# Nanobody variants against an EfeO-type cupredoxin-like protein

The target is an EfeO-type cupredoxin-like domain-containing protein from *Methylocystis echinoides*.

Target sequence: MCDPAAASTTVVIEKFAFSPAEISAPVGARILFLNRDQAPHAVVGENVNGEVFHSQEHIEEDGTYSVELTTPGEIEFHCGVHSAMKGRITVSK

Starting nanobody, numbered sequentially: EVQLVESGGGVVQPGGSLRLSCVASRITVSTSFMAWYRQTPGNQRDWLATINDVGGTQYADSVKGRFTVSRDNAKNTVYLQMNSLRPEDTALYYCRDLLSSYWGQGTLVTVSS

Structure prediction before any mutation:
């Protein structure tokens, strides 16, 4: 019961930050990024083996990007446009 | 094309409650990320709440504790229960499917005495 209701999540991008910035979800969960800033953003995620997801170059205002989690482990993600914006996903089996 | 039809808007006094409905076609709400937004004239649409593909919910701070998003999968419908309404909640309320990015037409909520 690692909890389907807590598995998938929406990450709101607002004021140049990810909310939540720290996520735990099992394999099979979907993470959806929603840009609420007027400035465009991008999301790039990497694990120990390299890049595992990369959004379109510009997620525009009200734009979205989603990814299904397929590999257990830690993913560090950041904005490809504003590299100080960071977050982390812990993917469980 | 995805169709989202909101209803349930109206005029209510401060402190009152309303339930909005969003009936979806050509998508299945239980496997999508469904969201509620609102908009006042001259401003961008504000995200309020999401119910995700596994039933998890998330809320903007401005409505947390007062608004509840839910769904009825058999009716392919998403709801927004709005309690303790305030004049600043007056807005056009939209349903949105975040995976396809389609919007509904909106339903107007007016909170005034």

All structures and binding outcomes here are computed predictions, not measurements.

## G56I + Q58E + L99I

If built, would this variant outbind the baseline, the best design so far? Probably not; it is predicted to fall far short, with no reliable pose. In the starting binder, Q58 hydrogen-bonds to the backbone of target T10, L99 rests against target R30 and L32, and G56 makes no steady contact. Any of the three mutations could be responsible.

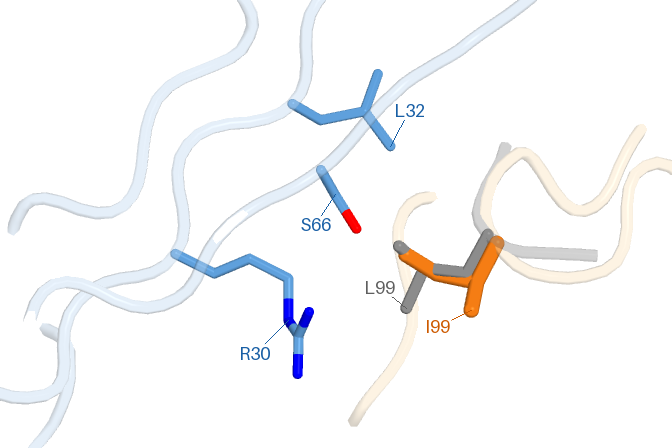
L99I near target R30, L32 and S66, with the old side chain gray, the new one orange and target residues blue. Each close-up shows one of several predicted models, with close polar atoms joined by dashes; only those that persist from model to model count as bonds in the text.

## L98P

Would you agree that L98P binds better than the baseline? The prediction disagrees: it is far worse and finds no convincing placement. In CDR3, L98 lies against target L32 and T64, and its backbone hydrogen-bonds to T64. Proline lacks a backbone NH and restricts the loop, so it may disrupt both interactions.

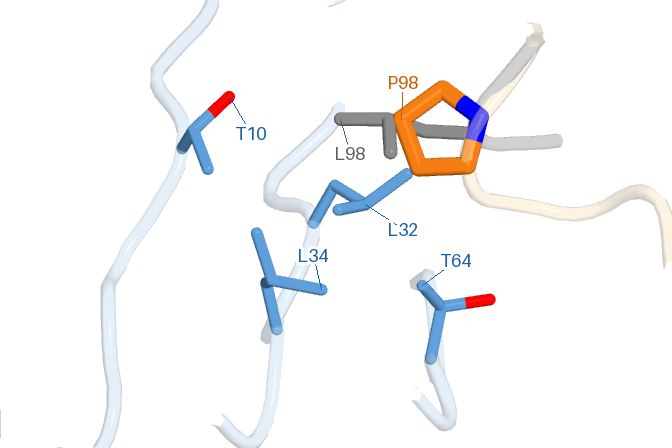
L98P laid onto the earlier pose, near target L32, L34 and T64.

## F33W + D53R + G56V + L99F

Is this variant expected to bind better, worse or the same? Far worse, with no dependable pose. Binder F33 and L99 both cover target R30 and L32, so enlarging them may crowd that patch. D53R also replaces a hydrogen-bond partner of target S8.

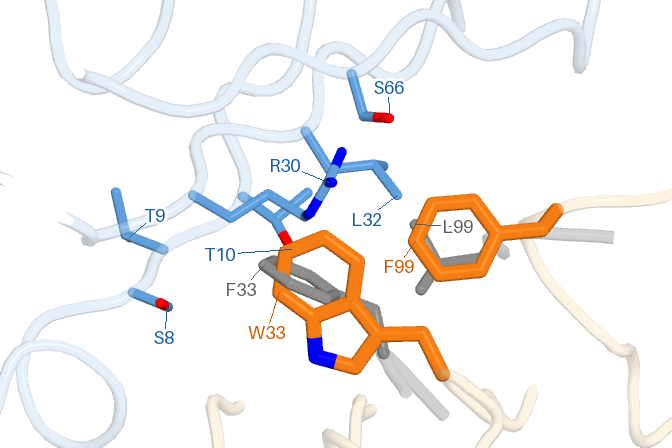
F33W and L99F near target T10, R30 and L32.

## N52T + V54G + L99I

What is the expected outcome of these mutations? Probably improved binding, and this variant becomes the baseline. In CDR2, G54 trades valine's packing on target A5 and S8 for a backbone-to-backbone hydrogen bond with A5. Binder T52 sits against target S8 and T9 but loses asparagine's bond to the S8 backbone, while I99 only grazes the target.

The unchanged D53 gains a salt bridge to target R30. Glycine may let the loop settle closer, though its contribution is not isolated.

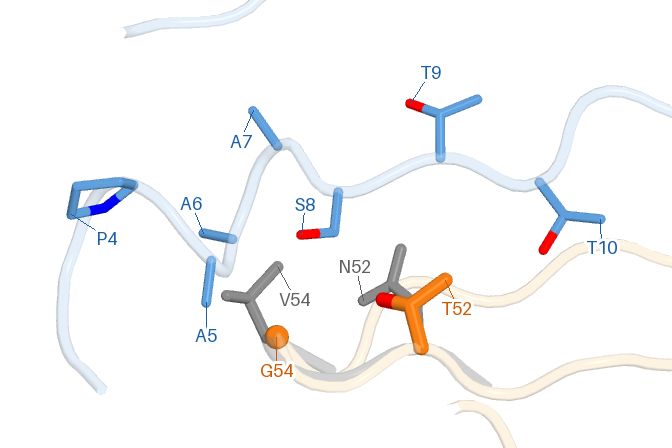
N52T and V54G near target A5, S8 and T9.

## Q58R + R96Y + I99V

Do these mutations leave predicted binding unchanged? No, it drops sharply, and the pose becomes uncertain. Baseline Q58 hydrogen-bonds to both the backbone and side chain of target T10, and binder R96 bonds to the backbone of target D62. Replacing both polar partners may cost more than trimming the lightly engaged I99.

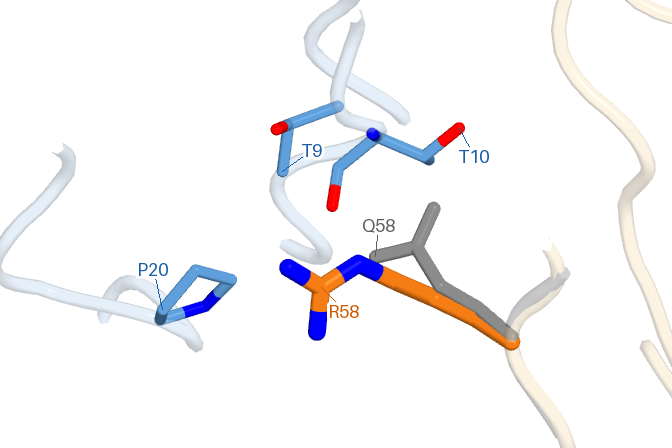
Q58R laid onto the earlier pose, near target T9, T10 and P20.

## S32Q

Would the S32Q variant beat the baseline? Probably not; they are predicted to be about even, so the baseline stays. Neither serine nor glutamine at this CDR1 position touches the target steadily. Binder Q58 picks up contact with target T9, without evident benefit.

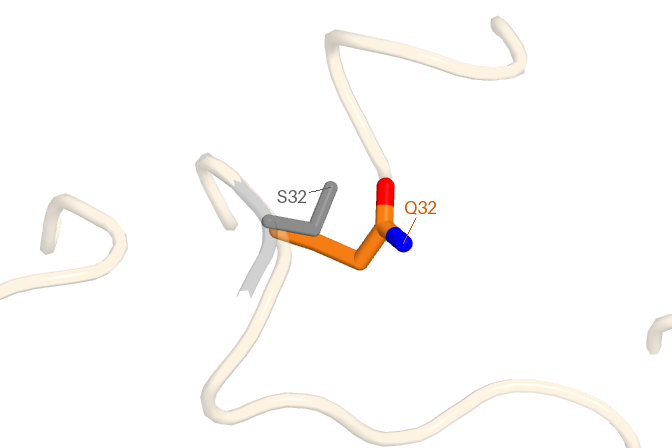
S32Q, with no target residue close enough to draw.

## F33L + D53R + R96I + I99Q

Is it fair to call this variant a better binder? No, it is predicted to be much worse and has no credible pose. D53R turns the salt-bridge partner of target R30 into a like charge, which may repel it. The binder also gives up F33's aromatic ring and R96's hydrogen-bonding side chain.

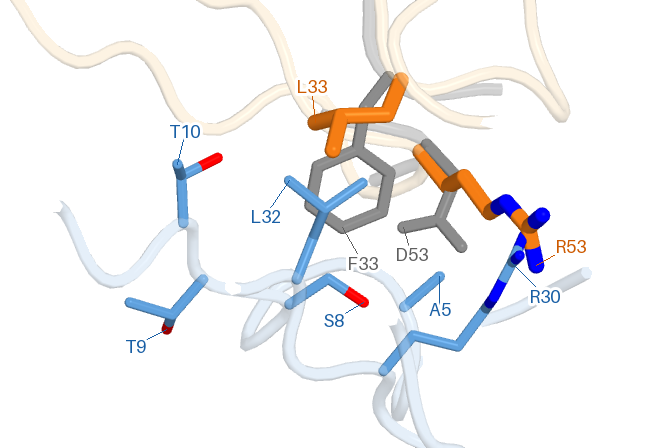
F33L and D53R laid onto the earlier pose, near target S8, R30 and L32.

## F33Y + T52Y + G54S + L98F

Does this variant come out better, worse or the same? Far worse in the prediction, without a settled placement. All four side chains grow where the binder already meets the target, from A5, S8 and T9 across to L32 and T64. Crowding is a plausible cause.

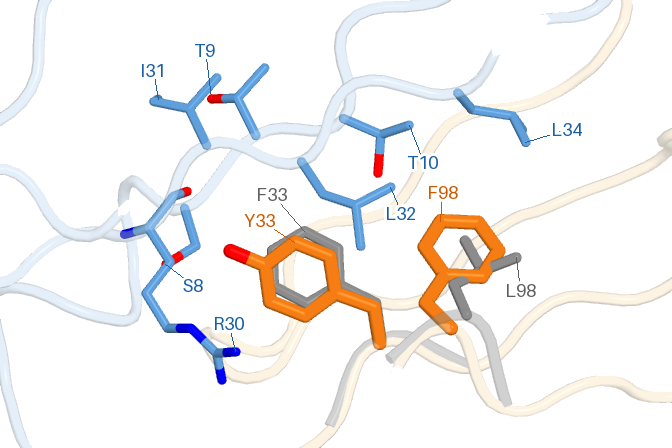
F33Y and L98F laid onto the earlier pose, near target R30, L32 and L34.

## S32K + T52N + G56I + I99L

What binding outcome is expected here? Probably much weaker binding, as no reliable pose emerges. Binder positions 52 and 99 return to their starting residues, while 32 and 56 have no steady contacts to lose, so contacts do not explain the result. Isoleucine might strain a CDR2 turn that needs G56.

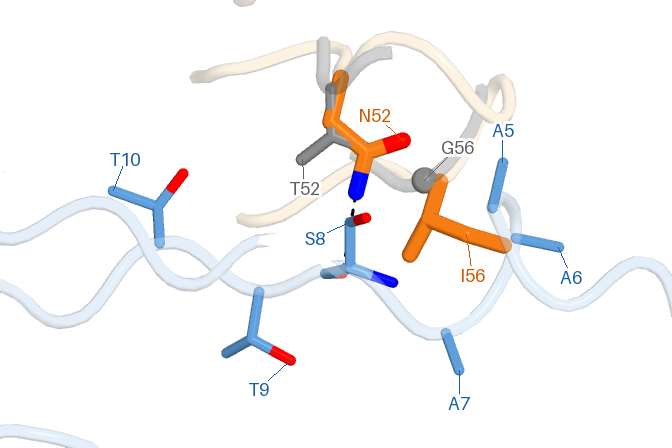
T52N and G56I near target A5, S8, T9 and T10.

## T50S + G54P + R96K + S101A

Is predicted binding unchanged by these mutations? No, it falls steeply, with no clear pose. Binder T50 and S101 only brush target T10 and T64, respectively. Likelier causes are proline distorting the backbone that bonds to target A5, or lysine failing to reproduce arginine's bond to target D62.

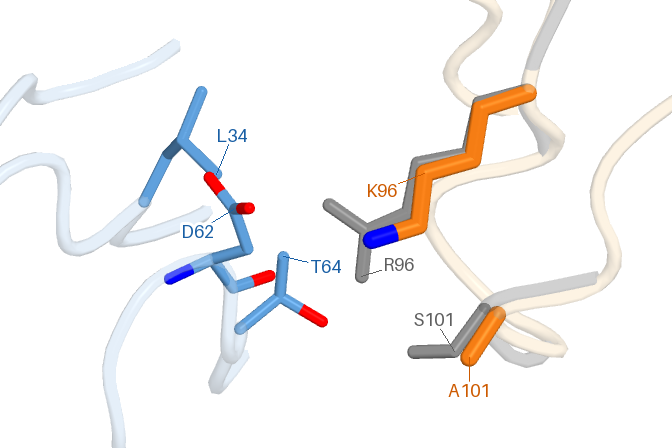
R96K and S101A laid onto the earlier pose, near target L34, D62 and T64.

## T31S + L98Y + I99E

If made, would this variant outperform the baseline? Probably not; it is predicted to trail badly and lacks a trustworthy pose. A bulky tyrosine and a charged glutamate may both suit the greasy surface of target L32 poorly. Binder T31 bonds to target R30 through its backbone, which serine could also do.

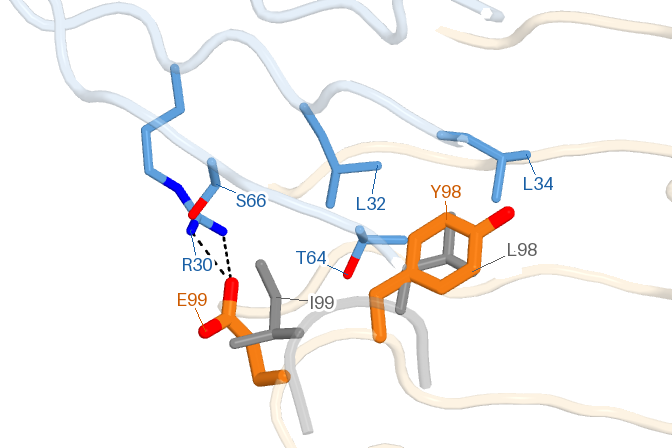
L98Y and I99E near target R30, L32 and T64.

## F33M + D53K + L98E + S101D

Would you agree that this variant binds better? The prediction says it binds far worse, with no convincing placement. Binder F33 and L98 both shield target L32, and they give way to a flexible chain and a charge. D53K also puts a positive charge where target R30 had an acidic partner.

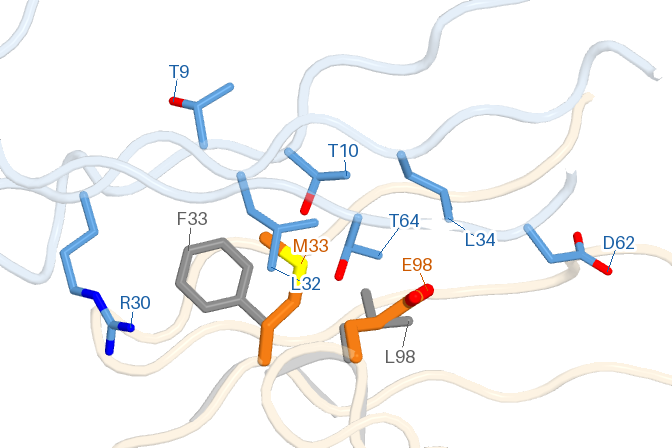
F33M and L98E laid onto the earlier pose, near target R30, L32 and T64.

## T31I + F33L + T50I + D53G

Should this variant bind better, worse or the same? Far worse, by prediction, and its pose is unresolved. Glycine removes the carboxylate with which binder D53 holds target S8 and R30, and leucine offers less flat surface than F33. The two new isoleucines may contribute too.

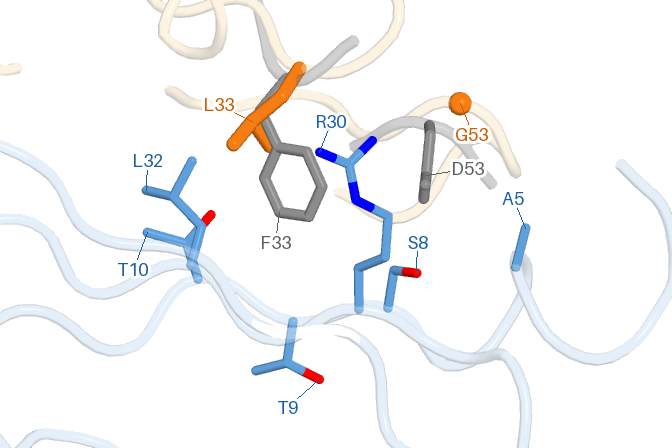
F33L and D53G laid onto the earlier pose, near target S8, R30 and L32.

## F33N + T50S + G54I + L98M

What are these mutations expected to do to binding? Probably weaken it greatly, leaving no dependable pose. A small polar asparagine seems a poor substitute for binder F33 against target L32. Branched isoleucine may also hinder the approach that G54 makes to target A5.

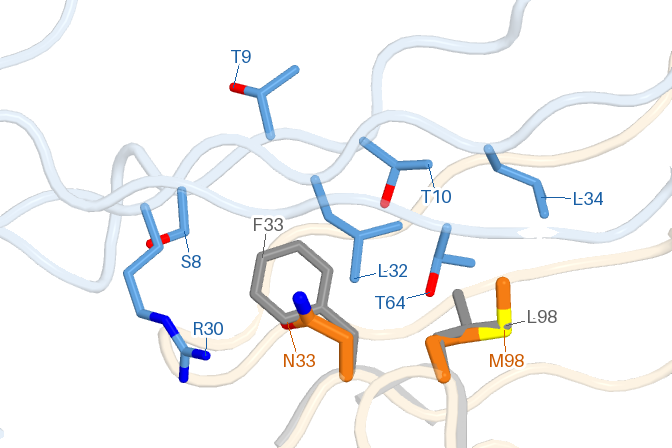
F33N and L98M laid onto the earlier pose, near target R30, L32 and T64.

## T31R + S32Q + I99V + S100D

Do these mutations leave predicted binding unchanged? No, it goes up, and all four enter the baseline. The contacts do not show why. Binder R31 only grazes target R30, where T31 made a backbone hydrogen bond. V99 lightly touches target R30, L32 and T64, while Q32 and D100 make no steady contact. S32Q alone was about neutral, which hints that the others matter more.

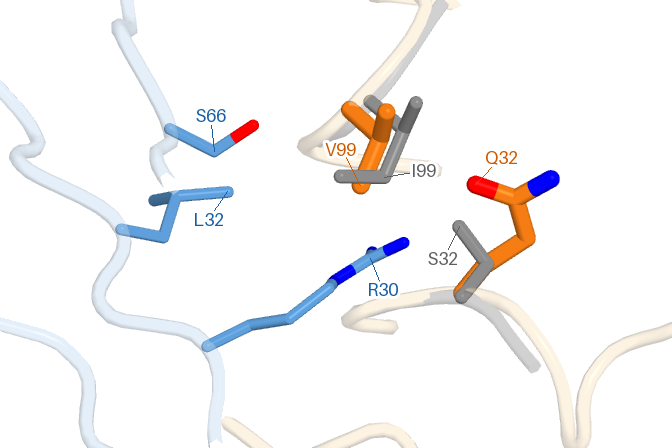
I99V and S32Q, with target R30, L32 and S66.

## F33M

Would the F33M variant beat the baseline? Probably not; it is predicted to fall far behind, with no reliable pose. Binder F33 spans target S8, T10, R30 and L32. Methionine is also hydrophobic, so this single mutation suggests that the ring's rigid, flat shape matters.

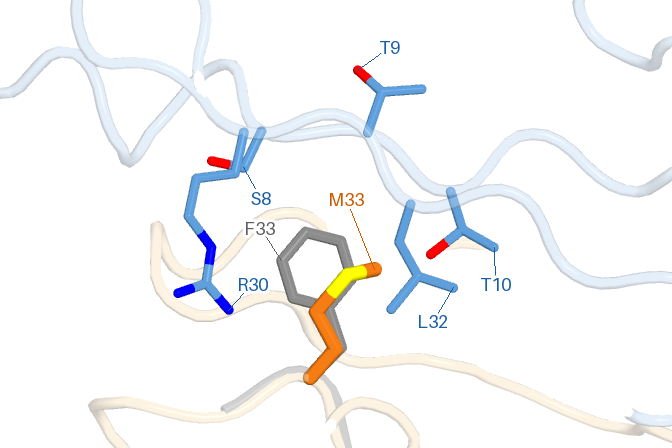
F33M laid onto the earlier pose, near target S8, T10, R30 and L32.

## Q58D

Is it fair to say Q58D improves binding? No, it is predicted to bind worse. In CDR2, Q58 lies against target T10 and hydrogen-bonds to its backbone and side chain, whereas D58 merely brushes T10 and V12. Aspartate is shorter and has no side-chain donor, which probably costs those bonds.

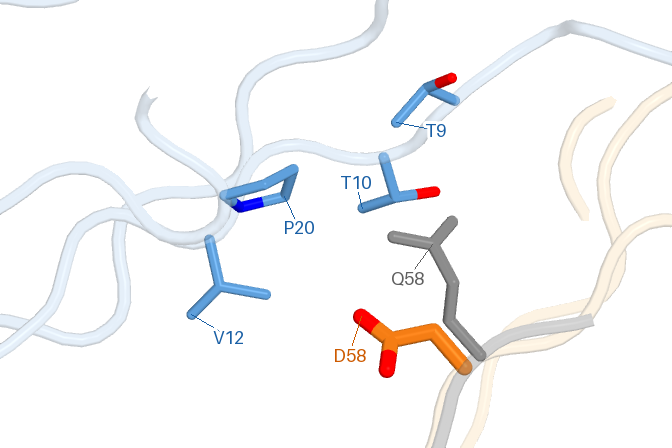
Q58D near target T10 and V12.

## T52S + G54W + R96L

Is this variant predicted to be better, worse or the same? Far worse, with no credible placement. Tryptophan may not fit where binder G54 meets target A5, and leucine cannot replace R96's side-chain bond to target D62. Serine also offers target S8 and T9 less surface.

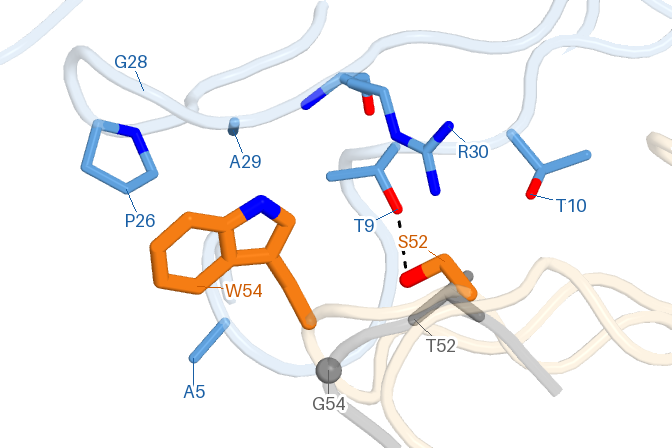
G54W and T52S near target A5, T9 and R30.

## T52N

What is the expected outcome of T52N? Probably improved binding, so it joins the baseline. Asparagine keeps threonine's packing on target S8 and T9 and adds hydrogen bonds to the S8 backbone and to T10. These apparently outweigh binder Q58's lost bond to the T10 side chain. The earlier gain that included N52T therefore probably came from its companion mutations.

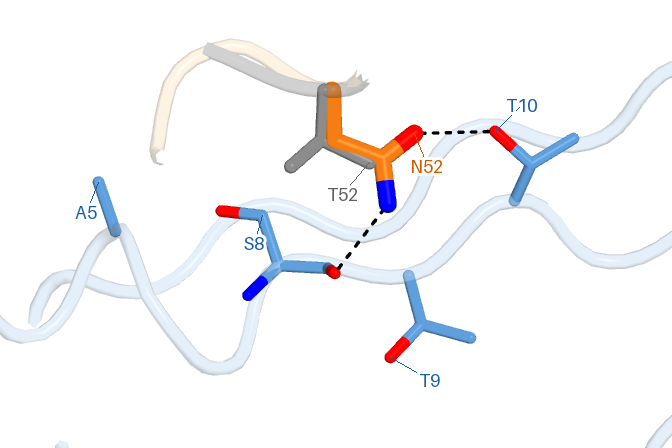
T52N near target S8, T9 and T10.

## What the target wants

The best design overall carries T31R + S32Q + V54G + L99V + S100D. It has a confidently modelled interface and is predicted to bind far better than the start.

Final sequence: EVQLVESGGGVVQPGGSLRLSCVASRITVSRQFMAWYRQTPGNQRDWLATINDGGGTQYADSVKGRFTVSRDNAKNTVYLQMNSLRPEDTALYYCRDLVDSYWGQGTLVTVSS

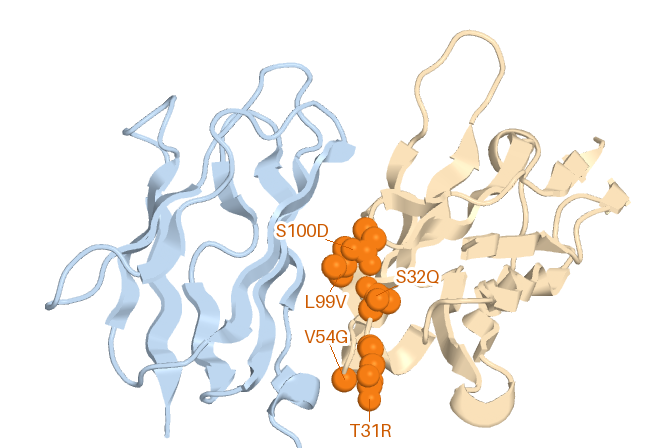
The final complex, with the target pale blue, the binder pale orange and side chains that differ from the start as orange spheres.

The predictions favor phenylalanine at binder position 33 and leucine at 98, together covering target L32. In CDR2 they favor amides at 52 and 58 for hydrogen bonds along target S8 to T10. Single mutations support all four choices.

Evidence from combined mutations also favors G54 against target A5, an acidic D53 facing target R30, and R96 reaching the backbone of target D62. Binder position 99 makes only light contact and accepts valine, while 32 accepts serine or glutamine.

The binder's framework completes the modelled interface, though these residues were never varied. W47 rests on target V12, L34 and R36, D46 pairs with target R36, and Q44 hydrogen-bonds to target E61.

The predictions argue against replacing binder F33, putting proline at 98 or shortening Q58 to aspartate. More tentatively, they disfavor positive charge at 53, bulk at 54 or 56, and the loss of R96.